User: A lone tryptophan sits in a loop at the edge of this site, near a cluster of arginines. The target is the UPF0102 protein DIU82_02560, from unclassified Bacillota: MTARARAASGRLAEAAAAQTLTALGYQILTRNYRCRRGEIDLIARHGSFIVFVEVKARRRGIPDSLEAVDARKRRRMVRAAMEYLAERRLLGAPVRFDVAAVLLDDLGRPMDVHVVQDAFWAGE

The starting design is a 94-residue minibinder: MSEQLEEMMDGMAAAGKELKDLNKAEKLVYYGLKFSVQFDLDDIRDYLKDHGDDPDPDELARLVADLEDDIEAFERVDPKEARKFRKTRRRLVQ

Structure prediction before any mutation:
Amino acid sequence: MTARARAASGRLAEAAAAQTLTALGYQILTRNYRCRRGEIDLIARHGSFIVFVEVKARRRGIPDSLEAVDARKRRRMVRAAMEYLAERRLLGAPVRFDVAAVLLDDLGRPMDVHVVQDAFWAGE
Amino acid sequence: MSEQLEEMMDGMAAAGKELKDLNKAEKLVYYGLKFSVQFDLDDIRDYLKDHGDDPDPDELARLVADLEDDIEAFERVDPKEARKFRKTRRRLVQ
């Protein structure tokens, strides 16, 4: 898969994840948050929680390690989450890390989104 | 560093809490600070890998200063682990 194809599929997957999260009662606060110390795909409010969401896209039948968030990515997300919360004076708020797993068809189009709430925590 | 982060770090330090006694918000701060140090070390490792035979002294000094700033912040909440990071830094930049 070329870099351009991965980028296009990534944008489609993110849009599908955001749409599904909204339908599930999340309020999207920020997309593609970046700081010097990391990045987060989607940041949302869900109930009392500030939720940091990793969007993972996969194609049916293609082996992929994206079903779990690897340790390096988790560390980048935790670092970025701390920065986001500090900037907005939200460090005391209830926080959760979710995964939005997006299944793509053969054309790279989203078919389904499965949200795993509380997929990992800072020390895991 | 934001005012809220400073207040939280001061609270964690004053309470003398060990990692197991931190609540979730405190653990987020603890690990966010620790991971900042780890990524700074990774940045230095990557820089030296890419420029090992001719590193720019000013750029290396900047990377080391960033690392030391982050170690100082982390030291406020875990002095023992911060000492380990400083040992790693000395080994890495010799």
């Amino acid at each position: 898969m070329t870099a351009r194809a991965r980028a296009a599929s990534g944008r489609l997957a993110e849009a599908a994840a955001a749409q599904t999260l909204t339908a599930l009662g999340y309020q999207i606060l920020t997309r593609n948050y970046r700081c010097r110390r990391g990045e987060i795909d989607l940041i949302a409010r869900h109930g009392s929680f500030i939720v940091f969401v990793e969007v993972k896209a996969r194609r049916r039948g293609i082996p992929d390690s994206l079903e779990a968030v690897d340790a390096r990515k988790r560390r980048r997300m935790v670092r970025a989450a701390m920065e986001y919360l500090a900037e907005r004076r939200l460090l005391g708020a209830p926080v959760r890390f979710d995964v939005a797993a997006v299944l793509l068809d053969d054309l790279g189009r989203p078919m389904d989104v499965h949200v795993v709430q509380d997929a990992f925590w800072a020390g895991e | 560093m934001s005012e809220q982060l400073e207040e939280m770090m001061d609270g964690m330090a004053a309470a003398g809490k060990e990692l197991k006694d931190l609540n979730k918000a405190e653990k987020l701060v603890y690990y966010g600070l620790k991971f900042s140090v780890q990524f700074d070390l990774d940045d230095i490792r990557d820089y030296l890998k890419d420029h090992g035979d001719d590193p720019d002294p000013d750029e290396l000094a900047r990377l080391v200063a960033d690392l030391e700033d982050d170690i100082e912040a982390f030291e406020r909440v875990d002095p023992k682990e911060a000492r380990k990071f400083r040992k790693t830094r000395r080994r890495l930049v010799q």

How do they meet?

Model: Every structure and outcome here is a computed prediction, with no measurement behind it. The binder's helix 2 runs from the target's Trp121 past Met82 to Arg72, Arg75, Arg76 and Arg79. Helix 1 meets the target's Leu91, and helix 3 reaches its Arg36 and Arg37. Each variant mutates the parent, meaning the best binder so far.

User: Do E3A, L33G and F35Q together leave binding unchanged?

Model: No, predicted binding drops sharply. In the parent, Glu3 forms a salt bridge with the target's Arg89, Leu33 rests against its Met82, and Phe35 covers its Arg75 and Val78. The variant has no reliable pose. Lost hydrophobic surface is a plausible cause, but no single mutation can be blamed.

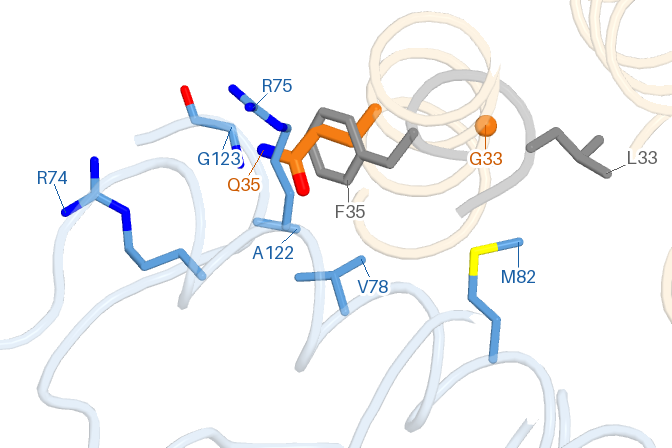
F35Q and L33G near the target's Arg75, Val78 and Met82, with old side chains gray, new ones orange and target residues blue. Dashes in these pictures mark polar contacts in a single prediction; the description keeps to bonds found in a majority of the models.

User: Which binds more tightly, the L5T variant or the parent?

Model: The parent, as modelled. Leu5 in helix 1 lies against the target's Leu91, which the smaller, more polar threonine only grazes. The binder's Leu28 also leaves the target's Phe97, suggesting that the hydrophobic fit is disturbed more widely.

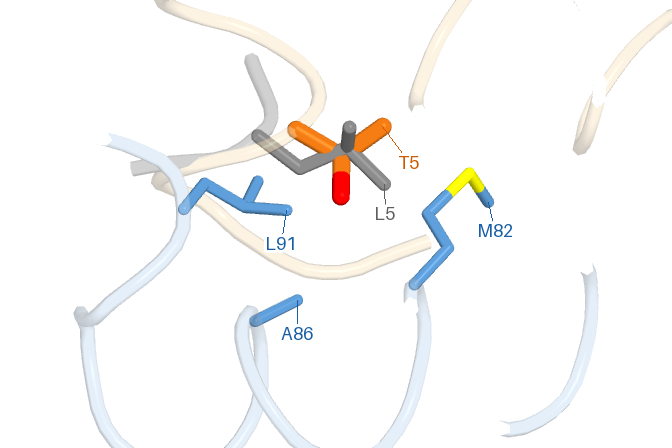
L5T beside the target's Met82, Ala86 and Leu91.

User: I'm worried K24H might wreck binding. Should I be?

Model: Yes, binding is predicted to worsen greatly. Both lysine and histidine touch the target's Trp121, while farther along helix 2, Phe39 and Asp42 lose the target's Arg72. A long cationic side chain may suit the indole ring better, though the contacts don't fully explain so large a drop.

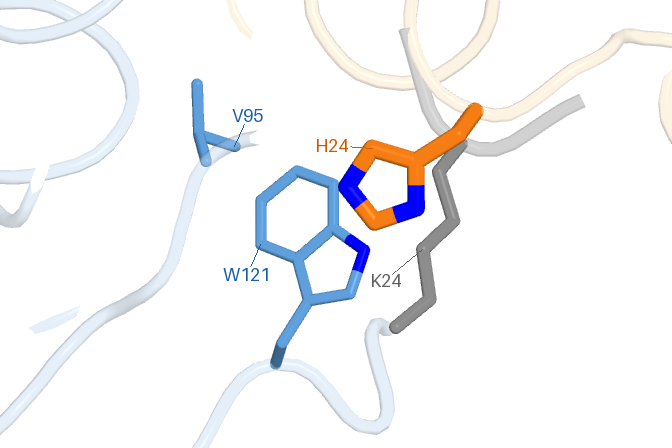
K24H beside the target's Val95 and Trp121.

User: In the model, do V29L, D42Q and D66E tighten or loosen the complex?

Model: They loosen the modelled complex. Binder position 29 trades the target's Leu91 for Met82, and Glu66 keeps the salt bridge to its Arg36. Neutral Gln42 gives up the bridge to its Arg72, a possible cause that this combination cannot isolate.

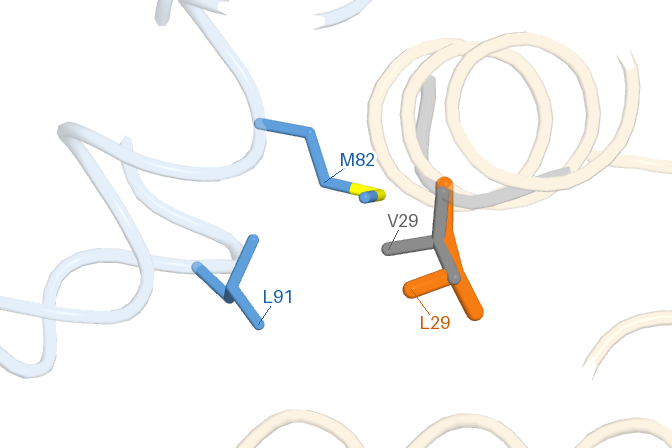
V29L near the target's Met82 and Leu91.

User: Do S36A, F39T and D42Q make a better binder?

Model: No, a worse one by prediction. The binder's Phe39 spans the target's Arg72, Arg75, Arg76 and Arg79, whereas threonine holds only Arg79, with a hydrogen bond. Ala36 cannot make serine's hydrogen bond to the target's Arg37, and Gln42 again lacks the salt bridge. The arginines probably lose too many partners.

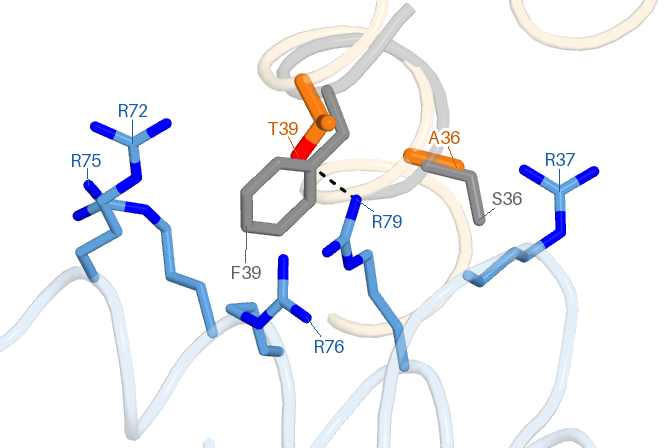
F39T and S36A among the target's Arg37, Arg72, Arg75, Arg76 and Arg79.

User: Does S2I leave binding unchanged?

Model: Yes, it is predicted to stay about the same. At the binder's N-terminus, isoleucine keeps serine's contact with the target's Ala86 and adds Glu87, apparently too peripheral to matter.

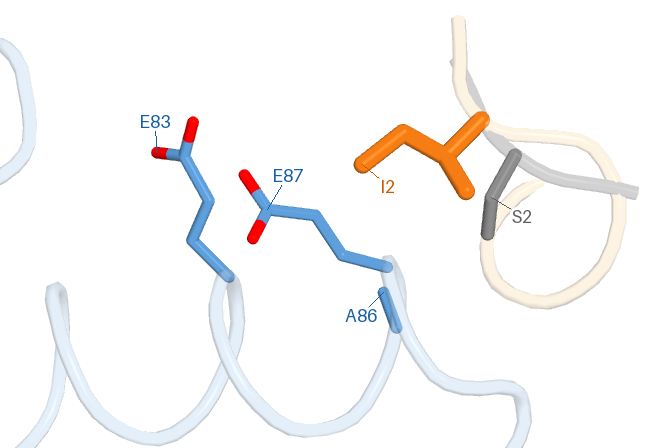
S2I beside the target's Ala86 and Glu87.

User: Between the L5F variant and the parent, which binds more tightly?

Model: The parent is expected to. Phenylalanine still meets the target's Leu91, but the binder's Ser2 comes away from the target's Ala86. Since threonine also does worse, this spot seems to favor leucine's size and shape.

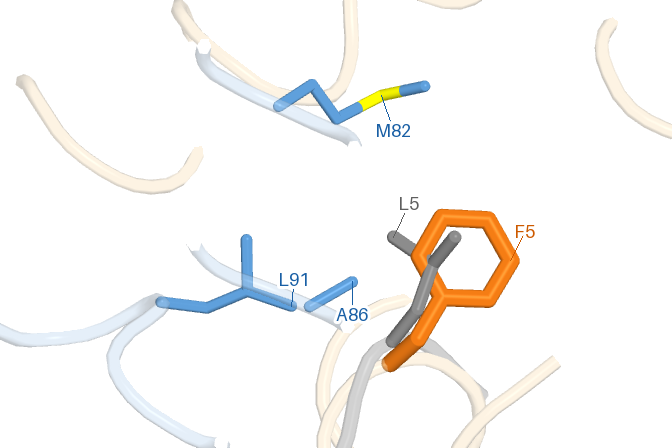
L5F near the target's Ala86 and Leu91.

User: Should I worry that E3W, Q4T and F39E might wreck binding?

Model: Yes, predicted binding weakens. Trp3 swaps the salt bridge with the target's Arg89 for contact with Leu91. Thr4 loses glutamine's hydrogen bonds to the backbone of the target's Leu90 and Leu91. Glu39 touches only the target's Arg79 and, despite its charge, forms no salt bridge. Any of these could contribute.

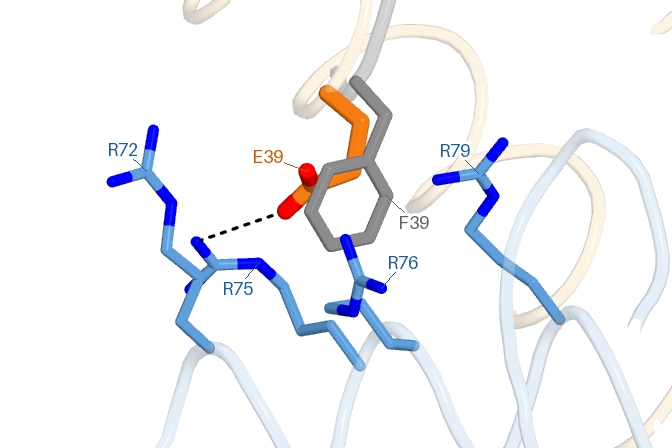
F39E facing the target's Arg72, Arg75, Arg76 and Arg79.

User: Does F35R tighten or loosen the complex?

Model: It loosens the modelled complex greatly. Arg35 gains hydrogen bonds to the backbone of the target's Ala122 and Gly123 but abandons Val78. It also sets a positive charge against the target's Arg75. The new bonds apparently cannot replace a hydrophobic fit.

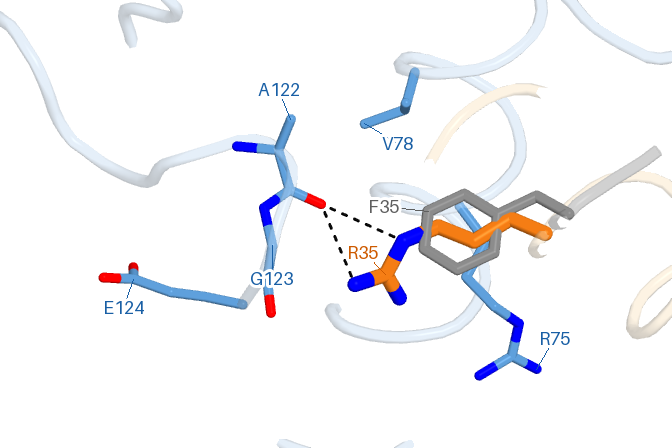
F35R among the target's Arg75, Val78, Ala122 and Gly123.

User: Do Y31F, G32V and D42E improve the binder?

Model: No, they are predicted to make it far worse. Phe31 loses tyrosine's contacts with the target's Ala122 and Gly123, and Glu42 loses the bridge to its Arg72. Val32 presses on the target's Met82 where glycine had no side chain. The pose shifts, shedding contacts with the target's Trp121 and Phe97. Crowding at position 32 is a plausible but unisolated cause.

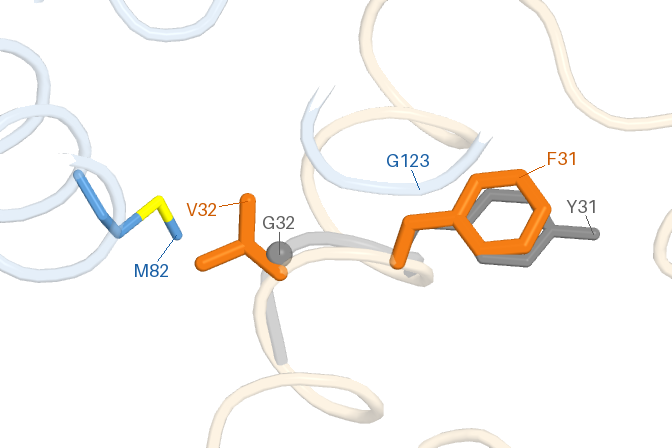
Y31F and G32V near the target's Met82 and Gly123, with the old binder laid onto the new pose.

User: Is binding unchanged by M8F, F35L and F39Y?

Model: Yes, roughly, in the prediction. Phe8 gains a fuller contact with the target's Leu91, and Leu35 keeps both Arg75 and Val78, suggesting that position 35 needs no aromatic ring. Tyr39 touches the target's Arg37 and Arg79 in place of the four helical arginines. Gains and losses may cancel.

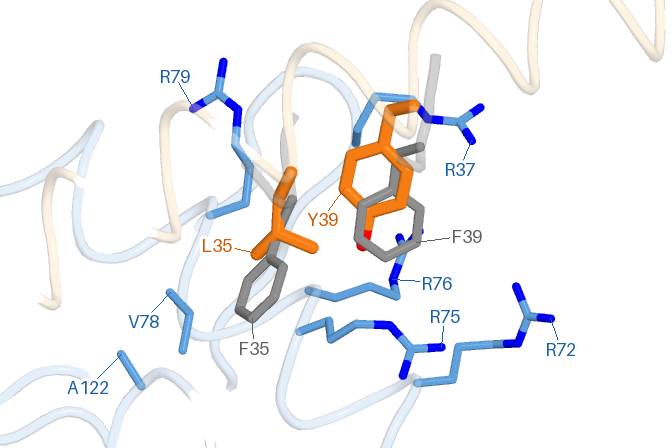
F39Y and F35L near the target's Arg37, Arg75, Val78 and Arg79.

User: Which binds more tightly, the parent or a variant with A25L, F35D and D42L?

Model: The parent, by a wide predicted margin. Leu25 reaches the target's Leu91, but Asp35 loses Val78 without forming a salt bridge to Arg75, and Leu42 lets go of Arg72. This fits a need for hydrophobic bulk at binder position 35, though the mutations act together.

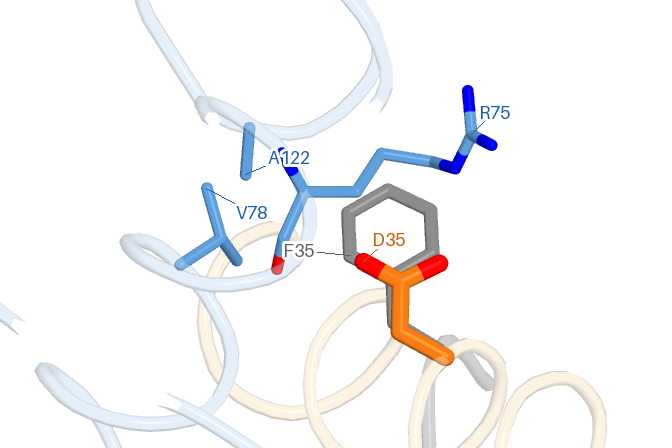
F35D beside the target's Arg75 and Val78.

User: I'm worried F39I might wreck binding. Should I be?

Model: No, it is predicted to enhance binding, and this variant becomes the parent. Isoleucine keeps the target's Arg76 and Arg79 and adds Arg37, while giving up Arg72 and Arg75. The binder's Gln38 now touches Arg75, and its Asp42 bridges to that arginine too. A compact hydrophobic side chain may fit the arginines' aliphatic stems while leaving room for these neighbors.

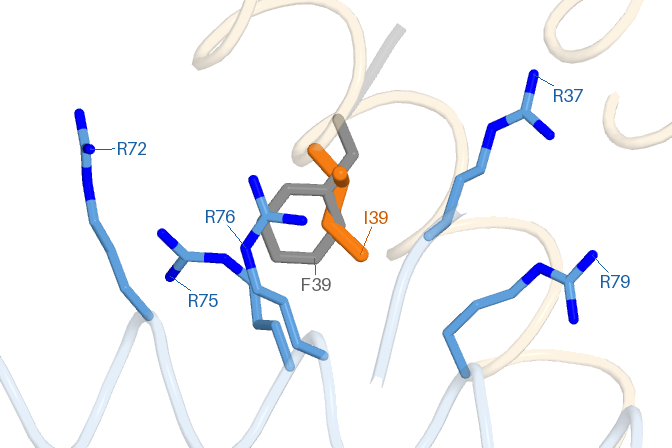
F39I among the target's Arg37, Arg72, Arg75, Arg76 and Arg79.

User: Do Q4A, F35Y and D50E tighten or loosen that complex?

Model: Neither; predicted binding is about the same. Tyr35 keeps the target's Arg75 and Val78 and adds a hydrogen bond to its Gly123 backbone. Ala4 loses glutamine's backbone hydrogen bonds, perhaps offsetting that gain. Binder position 50 makes no lasting contact either way.

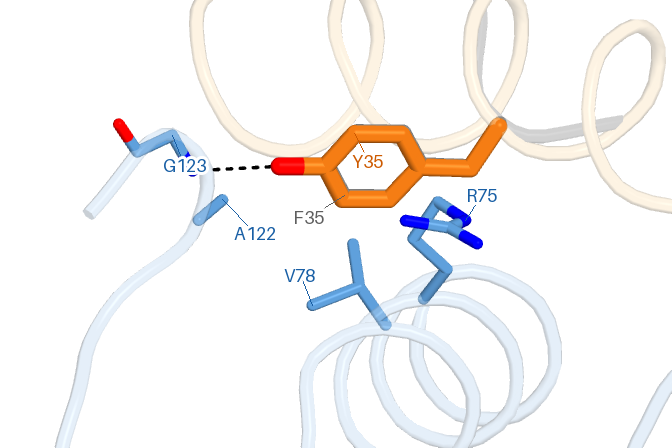
F35Y near the target's Arg75, Val78 and Gly123.

User: Do F35Y, S36G and D66S make a better binder?

Model: Yes, by prediction, and all three carry into the new parent. Tyr35 again bonds to the target's Gly123. Gly36 gives up the hydrogen bond that serine makes to the target's Arg79 in the F39I design, and the binder's Gly32 backbone takes it over, perhaps through a closer approach. Ser66 replaces a salt bridge to the target's Arg36 with a hydrogen bond. The credit belongs to the combination.

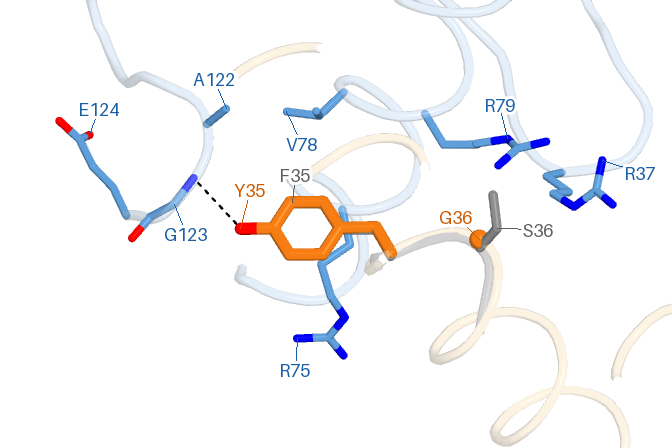
F35Y and S36G near the target's Arg37, Arg75, Val78, Arg79 and Gly123.

User: Does G32D leave binding unchanged?

Model: No, predicted binding falls steeply. Asp32 forms salt bridges with the target's Arg75 and Arg79, but glycine's backbone bond to Arg79 goes. The pose shifts, and the binder's N-terminal end loses the target's Ala86 and Arg89. As with valine, there seems to be no room for the side chain.

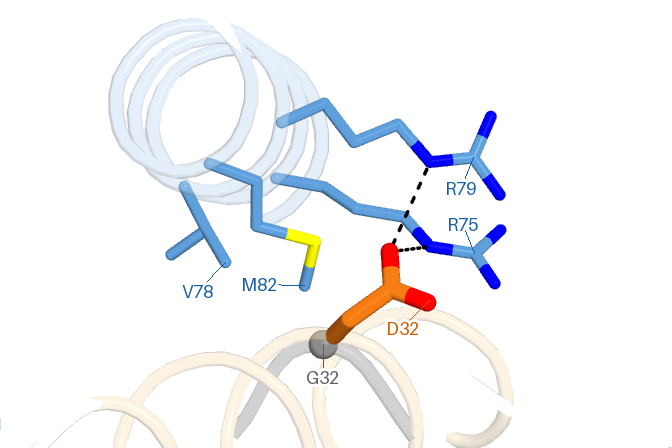
G32D near the target's Arg75, Arg79 and Met82, with the old binder laid onto the new pose.

User: Which binds more tightly, the Y31W variant or the parent?

Model: Neither; they look equivalent in the model. Tryptophan lies against the target's Ala122 and Gly123 just as tyrosine does, so the larger ring appears to add nothing.

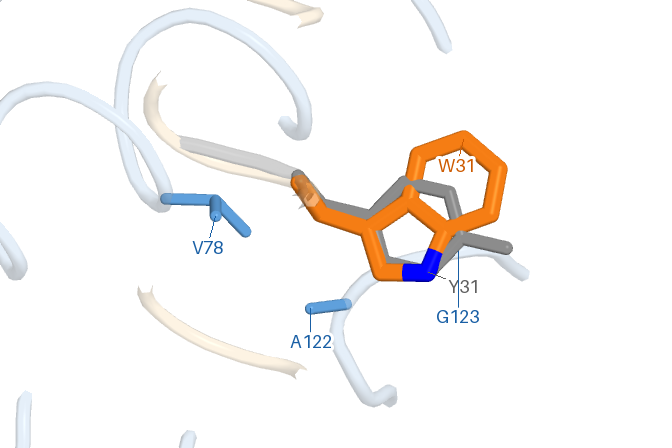
Y31W beside the target's Ala122 and Gly123.

User: Should I worry that E3L, K24R and L33F might wreck binding?

Model: No, they seem to leave predicted binding alone. Leu3 loses the bridge to the target's Arg89, while Arg24 keeps Trp121 and gains a bridge to Asp118, possibly compensating. Phe33 meets the target's Met82 as leucine does.

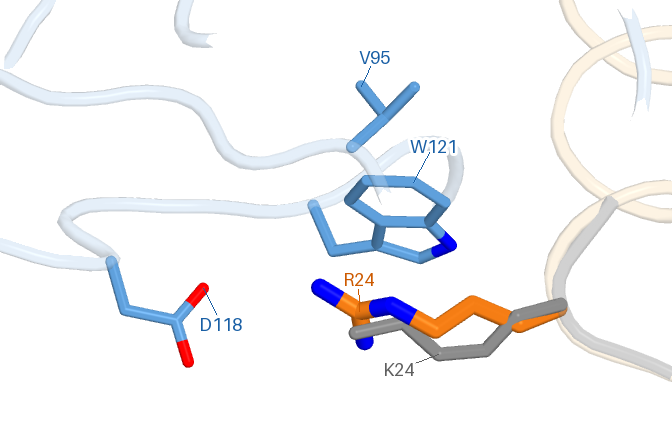
K24R near the target's Asp118 and Trp121.

User: Which design is best overall?

Model: The one carrying F35Y, S36G, F39I and D66S. It has a confident modelled interface and is predicted to bind far better than the start: MSEQLEEMMDGMAAAGKELKDLNKAEKLVYYGLKYGVQIDLDDIRDYLKDHGDDPDPDELARLVASLEDDIEAFERVDPKEARKFRKTRRRLVQ

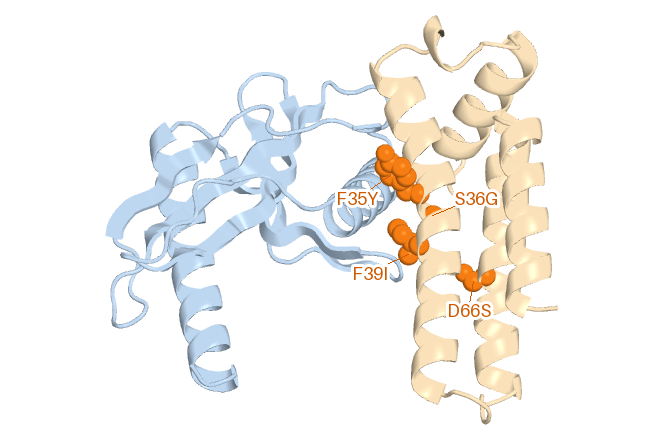
The final complex, with the target pale blue, the binder pale orange and side chains that differ from the start as orange spheres.

User: What does this target want from a binder?

Model: The predictions favor a close-fitting helix 2. On the binder, that means glycine at 32, tyrosine or another sizeable hydrophobic residue at 35 against the target's Val78, and isoleucine at 39 among the arginines. Gly36 and Ser66 do well in combination with Tyr35. Binder position 24 suits lysine, or probably arginine, against the target's Trp121, while 31 accepts tyrosine or tryptophan. Leu5 and a hydrophobic residue at 33 cover the target's Leu91 and Met82.

Acidic binder residues, including Asp42 and Asp70, pair with the arginines around this core. The predictions argue against added bulk at 32, charge at 35, histidine at 24, and threonine or phenylalanine at 5. Even on so basic a surface, a new salt bridge seems unable to make up for a poor fit.